Side-chain substitutions in a minibinder against TrmJ

The target is the tRNA (cytidine/uridine-2'-O-)-methyltransferase TrmJ.

Target sequence: MGENIGATARVMSNFGCCNLRIVNPRDGWPNQKALEMAVHGKFVVEQAEIFQDIRSAIADISYLIATTANTRYLAKTVNGPSDSVQKIAQHLDSKHSIGLMFGRERSGLTNEEISFADEIVRIRTSRINPSLNLAQAVCIILYELSKLDQSNTNEFNLTQKATQAEISYLIKHLESELDAANFFQVPEKKEGMMQNIRNIIMRMHPHSQDVRTLRGIIKAIRKNGT

Starting binder, 86 residues: SDEEKLATLRGKARVILDLLRRTDDVSVAIILAIKFFMVVREARRIGGSEALADLRALYPEDSSSDSDPRRERYRAAVEAILDALA

Predicted complex (target, then binder):
Amino acid sequence: MGENIGATARVMSNFGCCNLRIVNPRDGWPNQKALEMAVHGKFVVEQAEIFQDIRSAIADISYLIATTANTRYLAKTVNGPSDSVQKIAQHLDSKHSIGLMFGRERSGLTNEEISFADEIVRIRTSRINPSLNLAQAVCIILYELSKLDQSNTNEFNLTQKATQAEISYLIKHLESELDAANFFQVPEKKEGMMQNIRNIIMRMHPHSQDVRTLRGIIKAIRKNGT
Amino acid sequence: SDEEKLATLRGKARVILDLLRRTDDVSVAIILAIKFFMVVREARRIGGSEALADLRALYPEDSSSDSDPRRERYRAAVEAILDALA
Repeated sequence: MGENIGATARVMSNFGCCNLRIVNPRDGWPNQKALEMAVHGKFVVEQAEIFQDIRSAIADISYLIATTANTRYLAKTVNGPSDSVQKIAQHLDSKHSIGLMFGRERSGLTNEEISFADEIVRIRTSRINPSLNLAQAVCIILYELSKLDQSNTNEFNLTQKATQAEISYLIKHLESELDAANFFQVPEKKEGMMQNIRNIIMRMHPHSQDVRTLRGIIKAIRKNGT
Repeated sequence: SDEEKLATLRGKARVILDLLRRTDDVSVAIILAIKFFMVVREARRIGGSEALADLRALYPEDSSSDSDPRRERYRAAVEAILDALA
């Protein structure tokens, strides 16, 4: 794992990128092998922000893109690298944060982790060797980003886009009220049902005002439903 | 086409509102209200204030005090959604 992080940092430095966030690194942190593998990318490793969980790592992100080959069970927009990069380019001048999320080398992203994303980028590979090394996946995406030289019209007002923290608060509020109303009659299915609900909300691409309005609606329904 | 999309959304709204009038289940009502919010938001995006007026007409104000109060239980939430997205 440390070697893969170091290789990723090197790739990031090759493309002038320095904002690396690492969630619960398996081999601990600081990691000497990551520093050694980074070579001229040591700056990226040294500035890396370490988080214990994904929720804290993405809390300030307004538009989150997941990379995965596995799109079963989730109804999210799936784009190739070039199409997804064009959406990122539309929002590069925004005050809102855009995040690229990469999974574990062998297992990728979990369904819960994918449920946080606004969209999925799928890198097509051969059937003979369908998995990519983490640094290779990062390199492909950053290369597509390096090709951008045009601005596109903003399809929606990203400056008002809700952050992951705002959306998570809405989801927690909704979960609590559904629990209180005995919606989850089969407890083993609750986690999957909440992931599906998050996916529904994320497809709407909610603004901060949408989140506030939805929380008010939940309160109003609860008040009048007793 | 936009007209076809708006007609579909109006149909969805009609079903959701009918279900809201019939349900005693708070959790069902919450899910239905979220779905209604999504329908209204999309209709406003496509057809503006005229589309919202069409949706508001699906849930006319009942001036009769004789109506079943359970059928009006979630009117405040429905009106709040329509007002918020106007």

All structures and binding effects here are model predictions, and experiments might show something different.

Trial 1. With Ile30→Met on the binder, predicted binding goes up. In the binder's second helix, isoleucine rests against the target's Ile218 and Ile221. Methionine keeps both and also reaches Leu174, Glu177 and Arg222, so a longer, flexible hydrophobic chain seems to cover this patch better. This variant becomes the current lead.

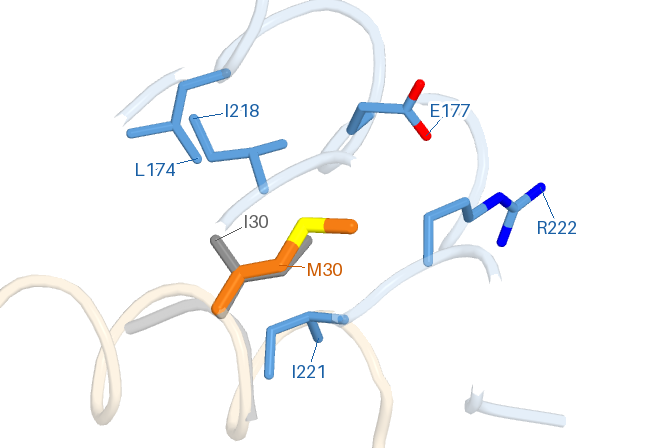
Ile30→Met near the target's Leu174, Glu177, Ile218, Ile221 and Arg222, with the old side chain gray, the new one orange and target residues blue. Here and below, any dashes link polar atoms that lie close in one sampled model; a bond that most other predictions lack is treated as absent in the text.

Trial 2. The expected effect of Ala80→Ile on affinity is beneficial. Alanine, in the fourth helix, has no lasting contact with the target, whereas isoleucine brushes its Gly216, Ile217 and Ala220. That light nonpolar contact may account for the gain, and the substitution stays.

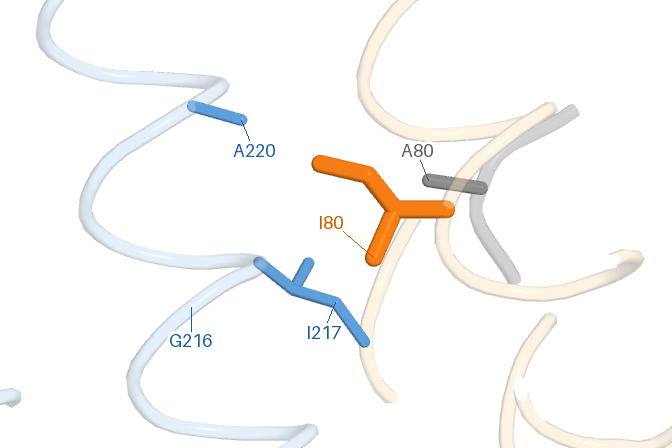
Ala80→Ile beside the target's Gly216, Ile217 and Ala220.

Trial 3. The binder is modified through Arg41→Phe, and its predicted affinity falls sharply. From the second helix, arginine forms a salt bridge with the target's Asp210 and hydrogen bonds to the backbone of Met204 and His205. Phenylalanine still lies against Met204 and Asp210 but can make neither kind of bond, which probably explains the loss. Arginine remains.

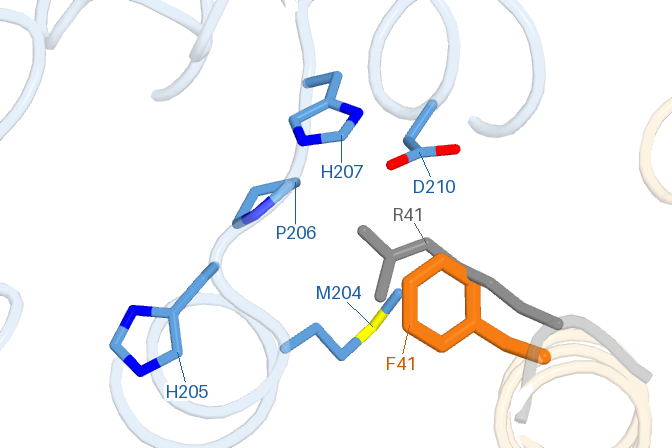
Arg41→Phe with the target's Met204, His205, Pro206, His207 and Asp210.

Trial 4. For the Ser27→Gly + Ile31→Leu + Phe37→His + Ala76→Pro variant, computed affinity improves. Position 27 loosens its contact with the target's Phe183, while Leu31 settles against Phe183 and Ile197, where isoleucine made only faint contacts. His37 gives up phenylalanine's packing with the target's Met204 and Ile217 but adds a hydrogen bond to Asp210. Pro76, like alanine, just grazes the target's Asn224. No single substitution can take the credit, and all four go forward.

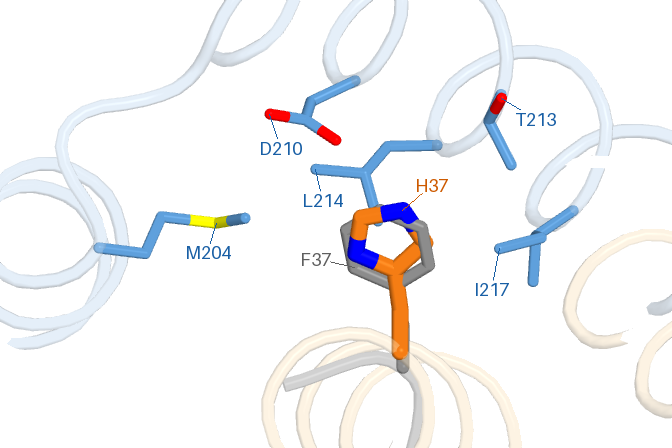
Phe37→His among the target's Met204, Asp210, Thr213, Leu214 and Ile217.

Trial 5. Relative to the current lead, Lys35→Met is predicted to strongly disfavor complex formation. This second-helix lysine has no persistent contact with the target, yet the variant cannot be placed reliably against it. The contacts do not explain why, and we keep lysine.

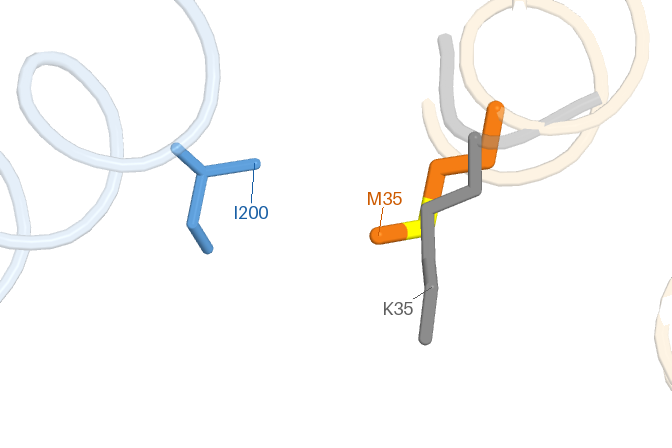
Lys35→Met laid onto the earlier design's pose, near the target's Ile200.

Trial 6. After Ala33→Leu, modelled binding deteriorates badly. Alanine sits in the second helix, just within reach of the target's Ile217 and Ile221, and with leucine no dependable binding arrangement emerges. The gap is probably too narrow for the larger side chain, so alanine stays.

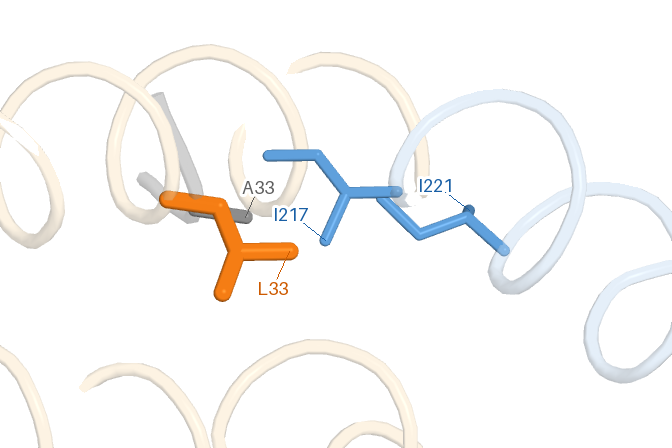
Ala33→Leu facing the target's Ile217 and Ile221.

Trial 7. With Arg41→Ile on the binder, predicted binding goes far down. Isoleucine only skims the target's Met204 and Asp210, and arginine's salt bridge and backbone hydrogen bonds are gone. An aromatic and an aliphatic replacement have now both fared poorly, suggesting that the charged, hydrogen-bonding tip is what matters. We retain arginine.

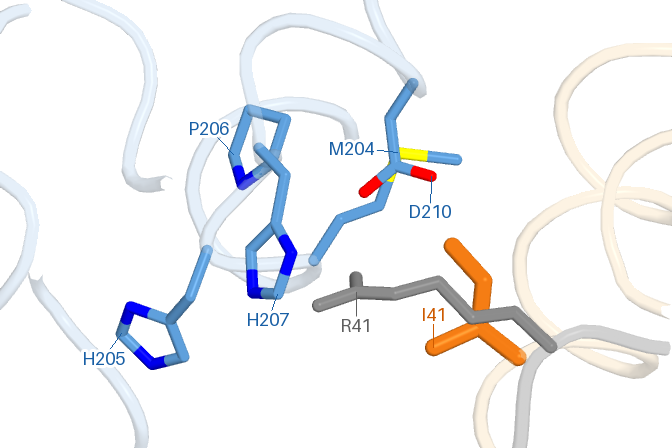
Arg41→Ile with the target's Met204, His205, Pro206, His207 and Asp210.

Trial 8. For Ala29→Gly, essentially no effect on affinity is expected. Removing this methyl group from the second helix weakens its contact with the target's Ile221. The binder's Val26 also loses the target's Ala181, and its Tyr74 loses Gly225. These contacts appear dispensable here, but with nothing gained, the current lead stands.

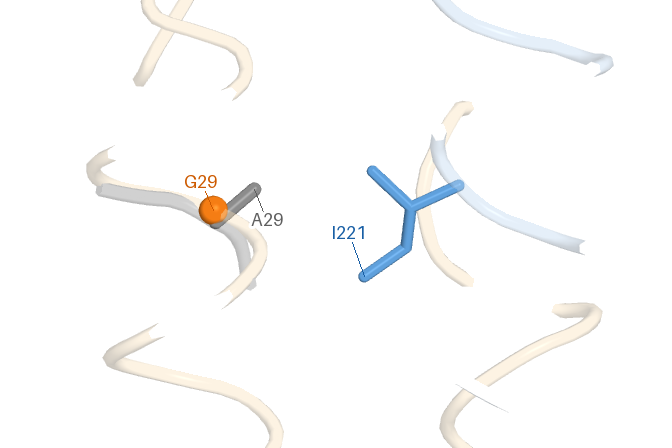
Ala29→Gly next to the target's Ile221.

Trial 9. Tyr74→Gln alters the binder's fourth helix, and computed affinity drops steeply. Tyrosine spans the target's Ile221 and Gly225. Glutamine keeps only Ile221, and the binder's neighboring Arg73 loses Gly225 too. The broad ring likely helps seat the binder at this end of the target helix, and it is kept.

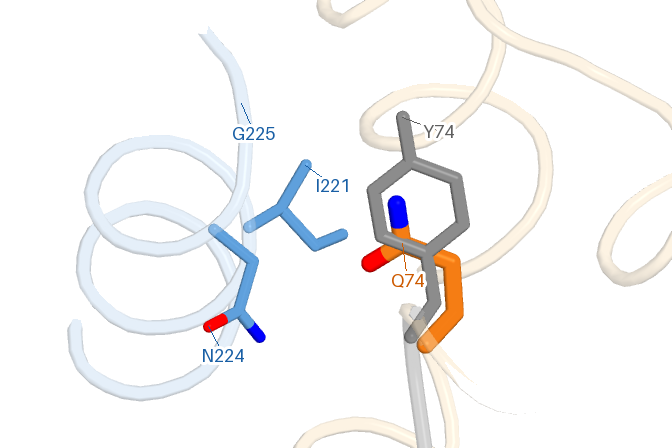
Tyr74→Gln by the target's Ile221, Asn224 and Gly225.

Trial 10. For the Ile34→Met variant, predicted affinity declines. Methionine preserves isoleucine's contacts with the target's Leu174 and Leu214 and adds Ile201, but the binder's Leu31 loses the target's Ile197. The exchange that helped at position 30 does not carry over one helical turn along, perhaps because a compact, branched shape fits better here. Isoleucine remains.

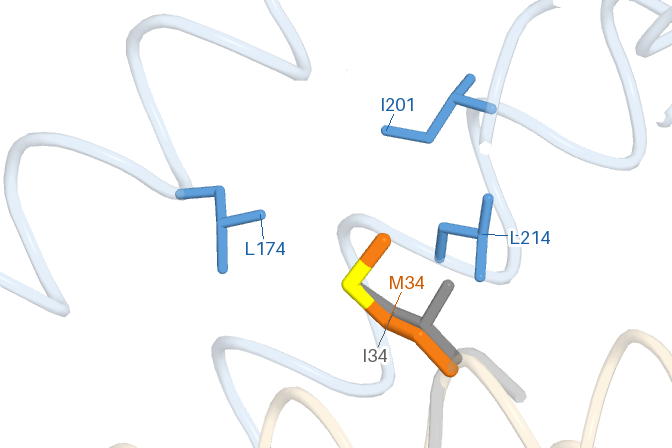
Ile34→Met among the target's Leu174, Ile201 and Leu214.

Trial 11. Compared with the current lead, Asp62→Leu is expected to make complex formation much less favorable. The aspartate lies in a binder loop, with no regular target contact, and the variant has no reliable docked position. An effect on the loop's shape is conceivable, but the contacts offer no explanation. We leave aspartate in place.

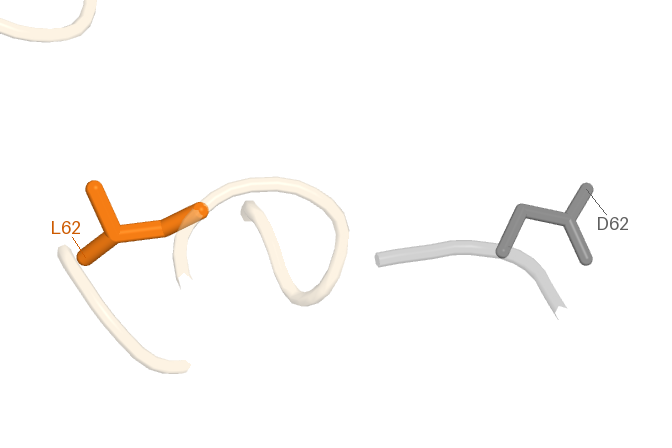
Asp62→Leu laid onto the earlier design's pose, with no target residue close enough to draw.

Trial 12. Following Arg73→Leu + Ala77→Trp + Ile80→Tyr + Ala84→Leu, predicted binding worsens greatly. All four sites lie along the fourth helix. In the current lead, Arg73 meets the target's Asn224 and Gly225, Ala77 meets Ile221, Ile80 lightly touches the stretch from Thr213 to Ala220, and Ala84 meets Thr213. The variant yields no trustworthy complex. Crowding is plausible, though we cannot single out a cause, and the whole set is dropped.

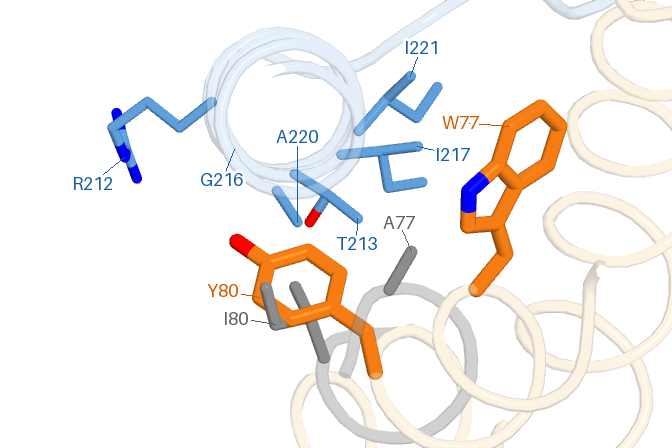
Ile80→Tyr and Ala77→Trp opposite the target's Thr213, Gly216, Ile217, Ala220 and Ile221.

Trial 13. With Arg73→Thr alone, modelled binding is down by a wide margin. Arginine lies along the target's Asn224 and Gly225, while threonine leaves the binder's placement uncertain. Threonine may lack the reach and, like leucine in the previous trial, it has no positive charge to suit the end of the target helix. Arginine is retained.

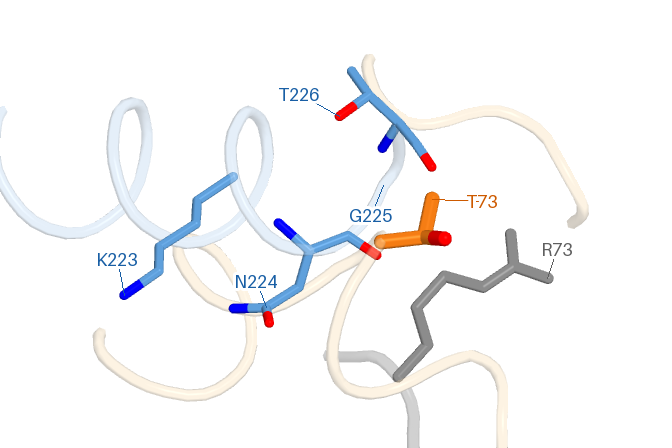
Arg73→Thr laid onto the earlier design's pose, near the target's Lys223, Asn224, Gly225 and Thr226.

Trial 14. The predicted effect of Ala77→Met on affinity is severely detrimental. Alanine fits directly against the target's Ile221, and with methionine the complex cannot be modelled with confidence. Together with the tryptophan variant, this suggests room for only a small side chain. We keep alanine.

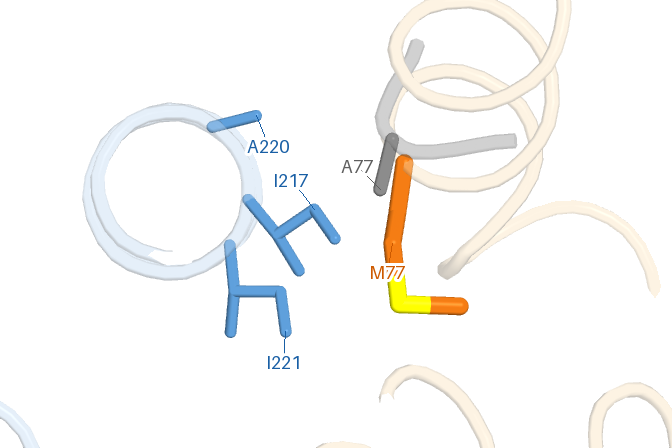
Ala77→Met facing the target's Ile217, Ala220 and Ile221.

Trial 15. The fourth helix is modified through Ile81→Ala, and expected affinity rises. Alanine keeps only a trace of isoleucine's contact with the target's Ile217. In the second helix, however, the binder's Ala33 now nestles against the target's Ile221, and its Ile34 against Ile218. Removing bulk may let that helix sit closer. This becomes the current lead.

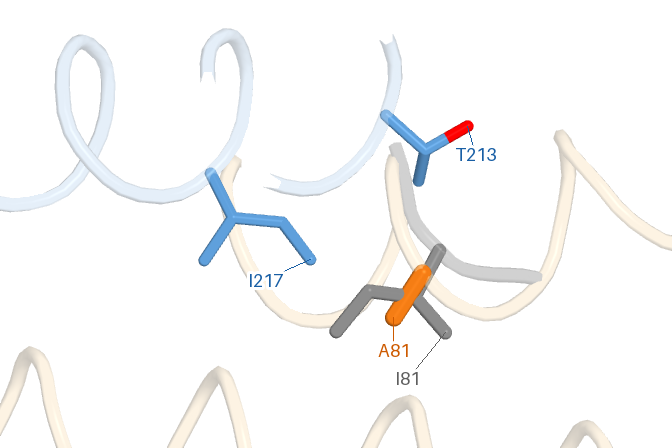
Ile81→Ala near the target's Thr213 and Ile217.

Trial 16. For the Glu72→Arg variant, computed affinity holds about steady. Neither side chain makes lasting contact with the target from this fourth-helix position, which may be why reversing the charge matters little. Glutamate stays.

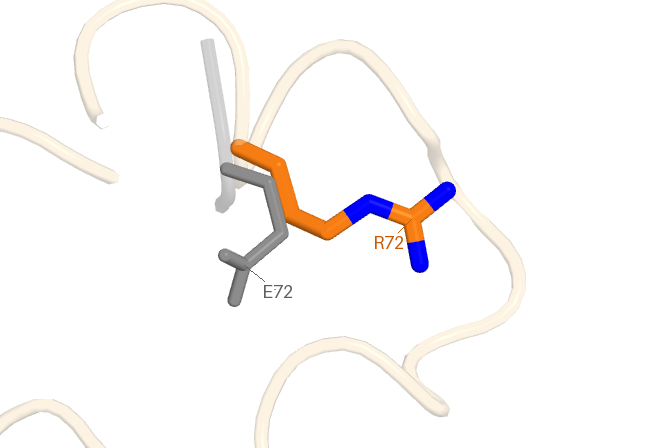
Glu72→Arg, with no target residue close enough to draw.

The best design overall comes from trial 15 and carries Ser27→Gly + Ile30→Met + Ile31→Leu + Phe37→His + Ala76→Pro + Ala80→Ile + Ile81→Ala. It is predicted to bind far better than the starting binder, with a confidently modelled interface.

Final binder: SDEEKLATLRGKARVILDLLRRTDDVGVAMLLAIKFHMVVREARRIGGSEALADLRALYPEDSSSDSDPRRERYRPAVEIALDALA

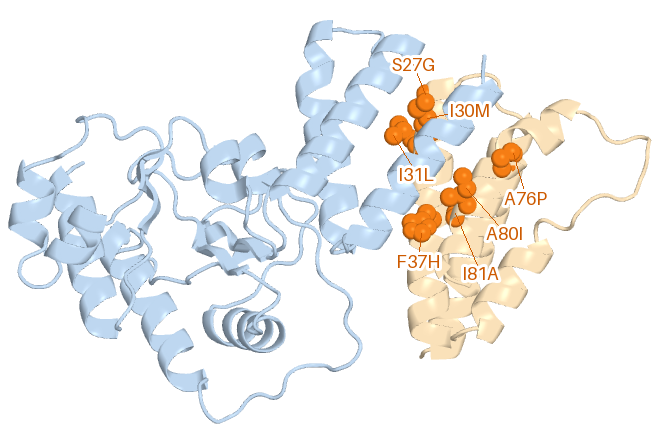
The whole final complex, with the target pale blue, the binder pale orange and side chains that differ from the start as orange spheres.

So what does this target want? The predictions favor a hydrophobic core from the binder's second helix, with long, flexible Met30 and branched Ile34 covering the target's Leu174 and Ile218. The binder's Leu31, His37 and Met38 extend this surface, though none was tested alone, and the His37 hydrogen bond is absent from the final model.

At the edges, they favor arginine at binder position 41, for the target's Asp210 and the backbone of Met204 and His205. They also favor arginine at 73, which in the final model hydrogen bonds to the backbone of the target's Asn224 and Gly225, with the ring of Tyr74 beside it.

Facing the target's Ile217 and Ile221, the predictions prefer alanine at binder positions 33, 77 and 81, with room for isoleucine at 80. They argue against adding bulk at those alanines, replacing either arginine or the tyrosine, and making Lys35 or Asp62 hydrophobic, even though these last two have no lasting contact with the target.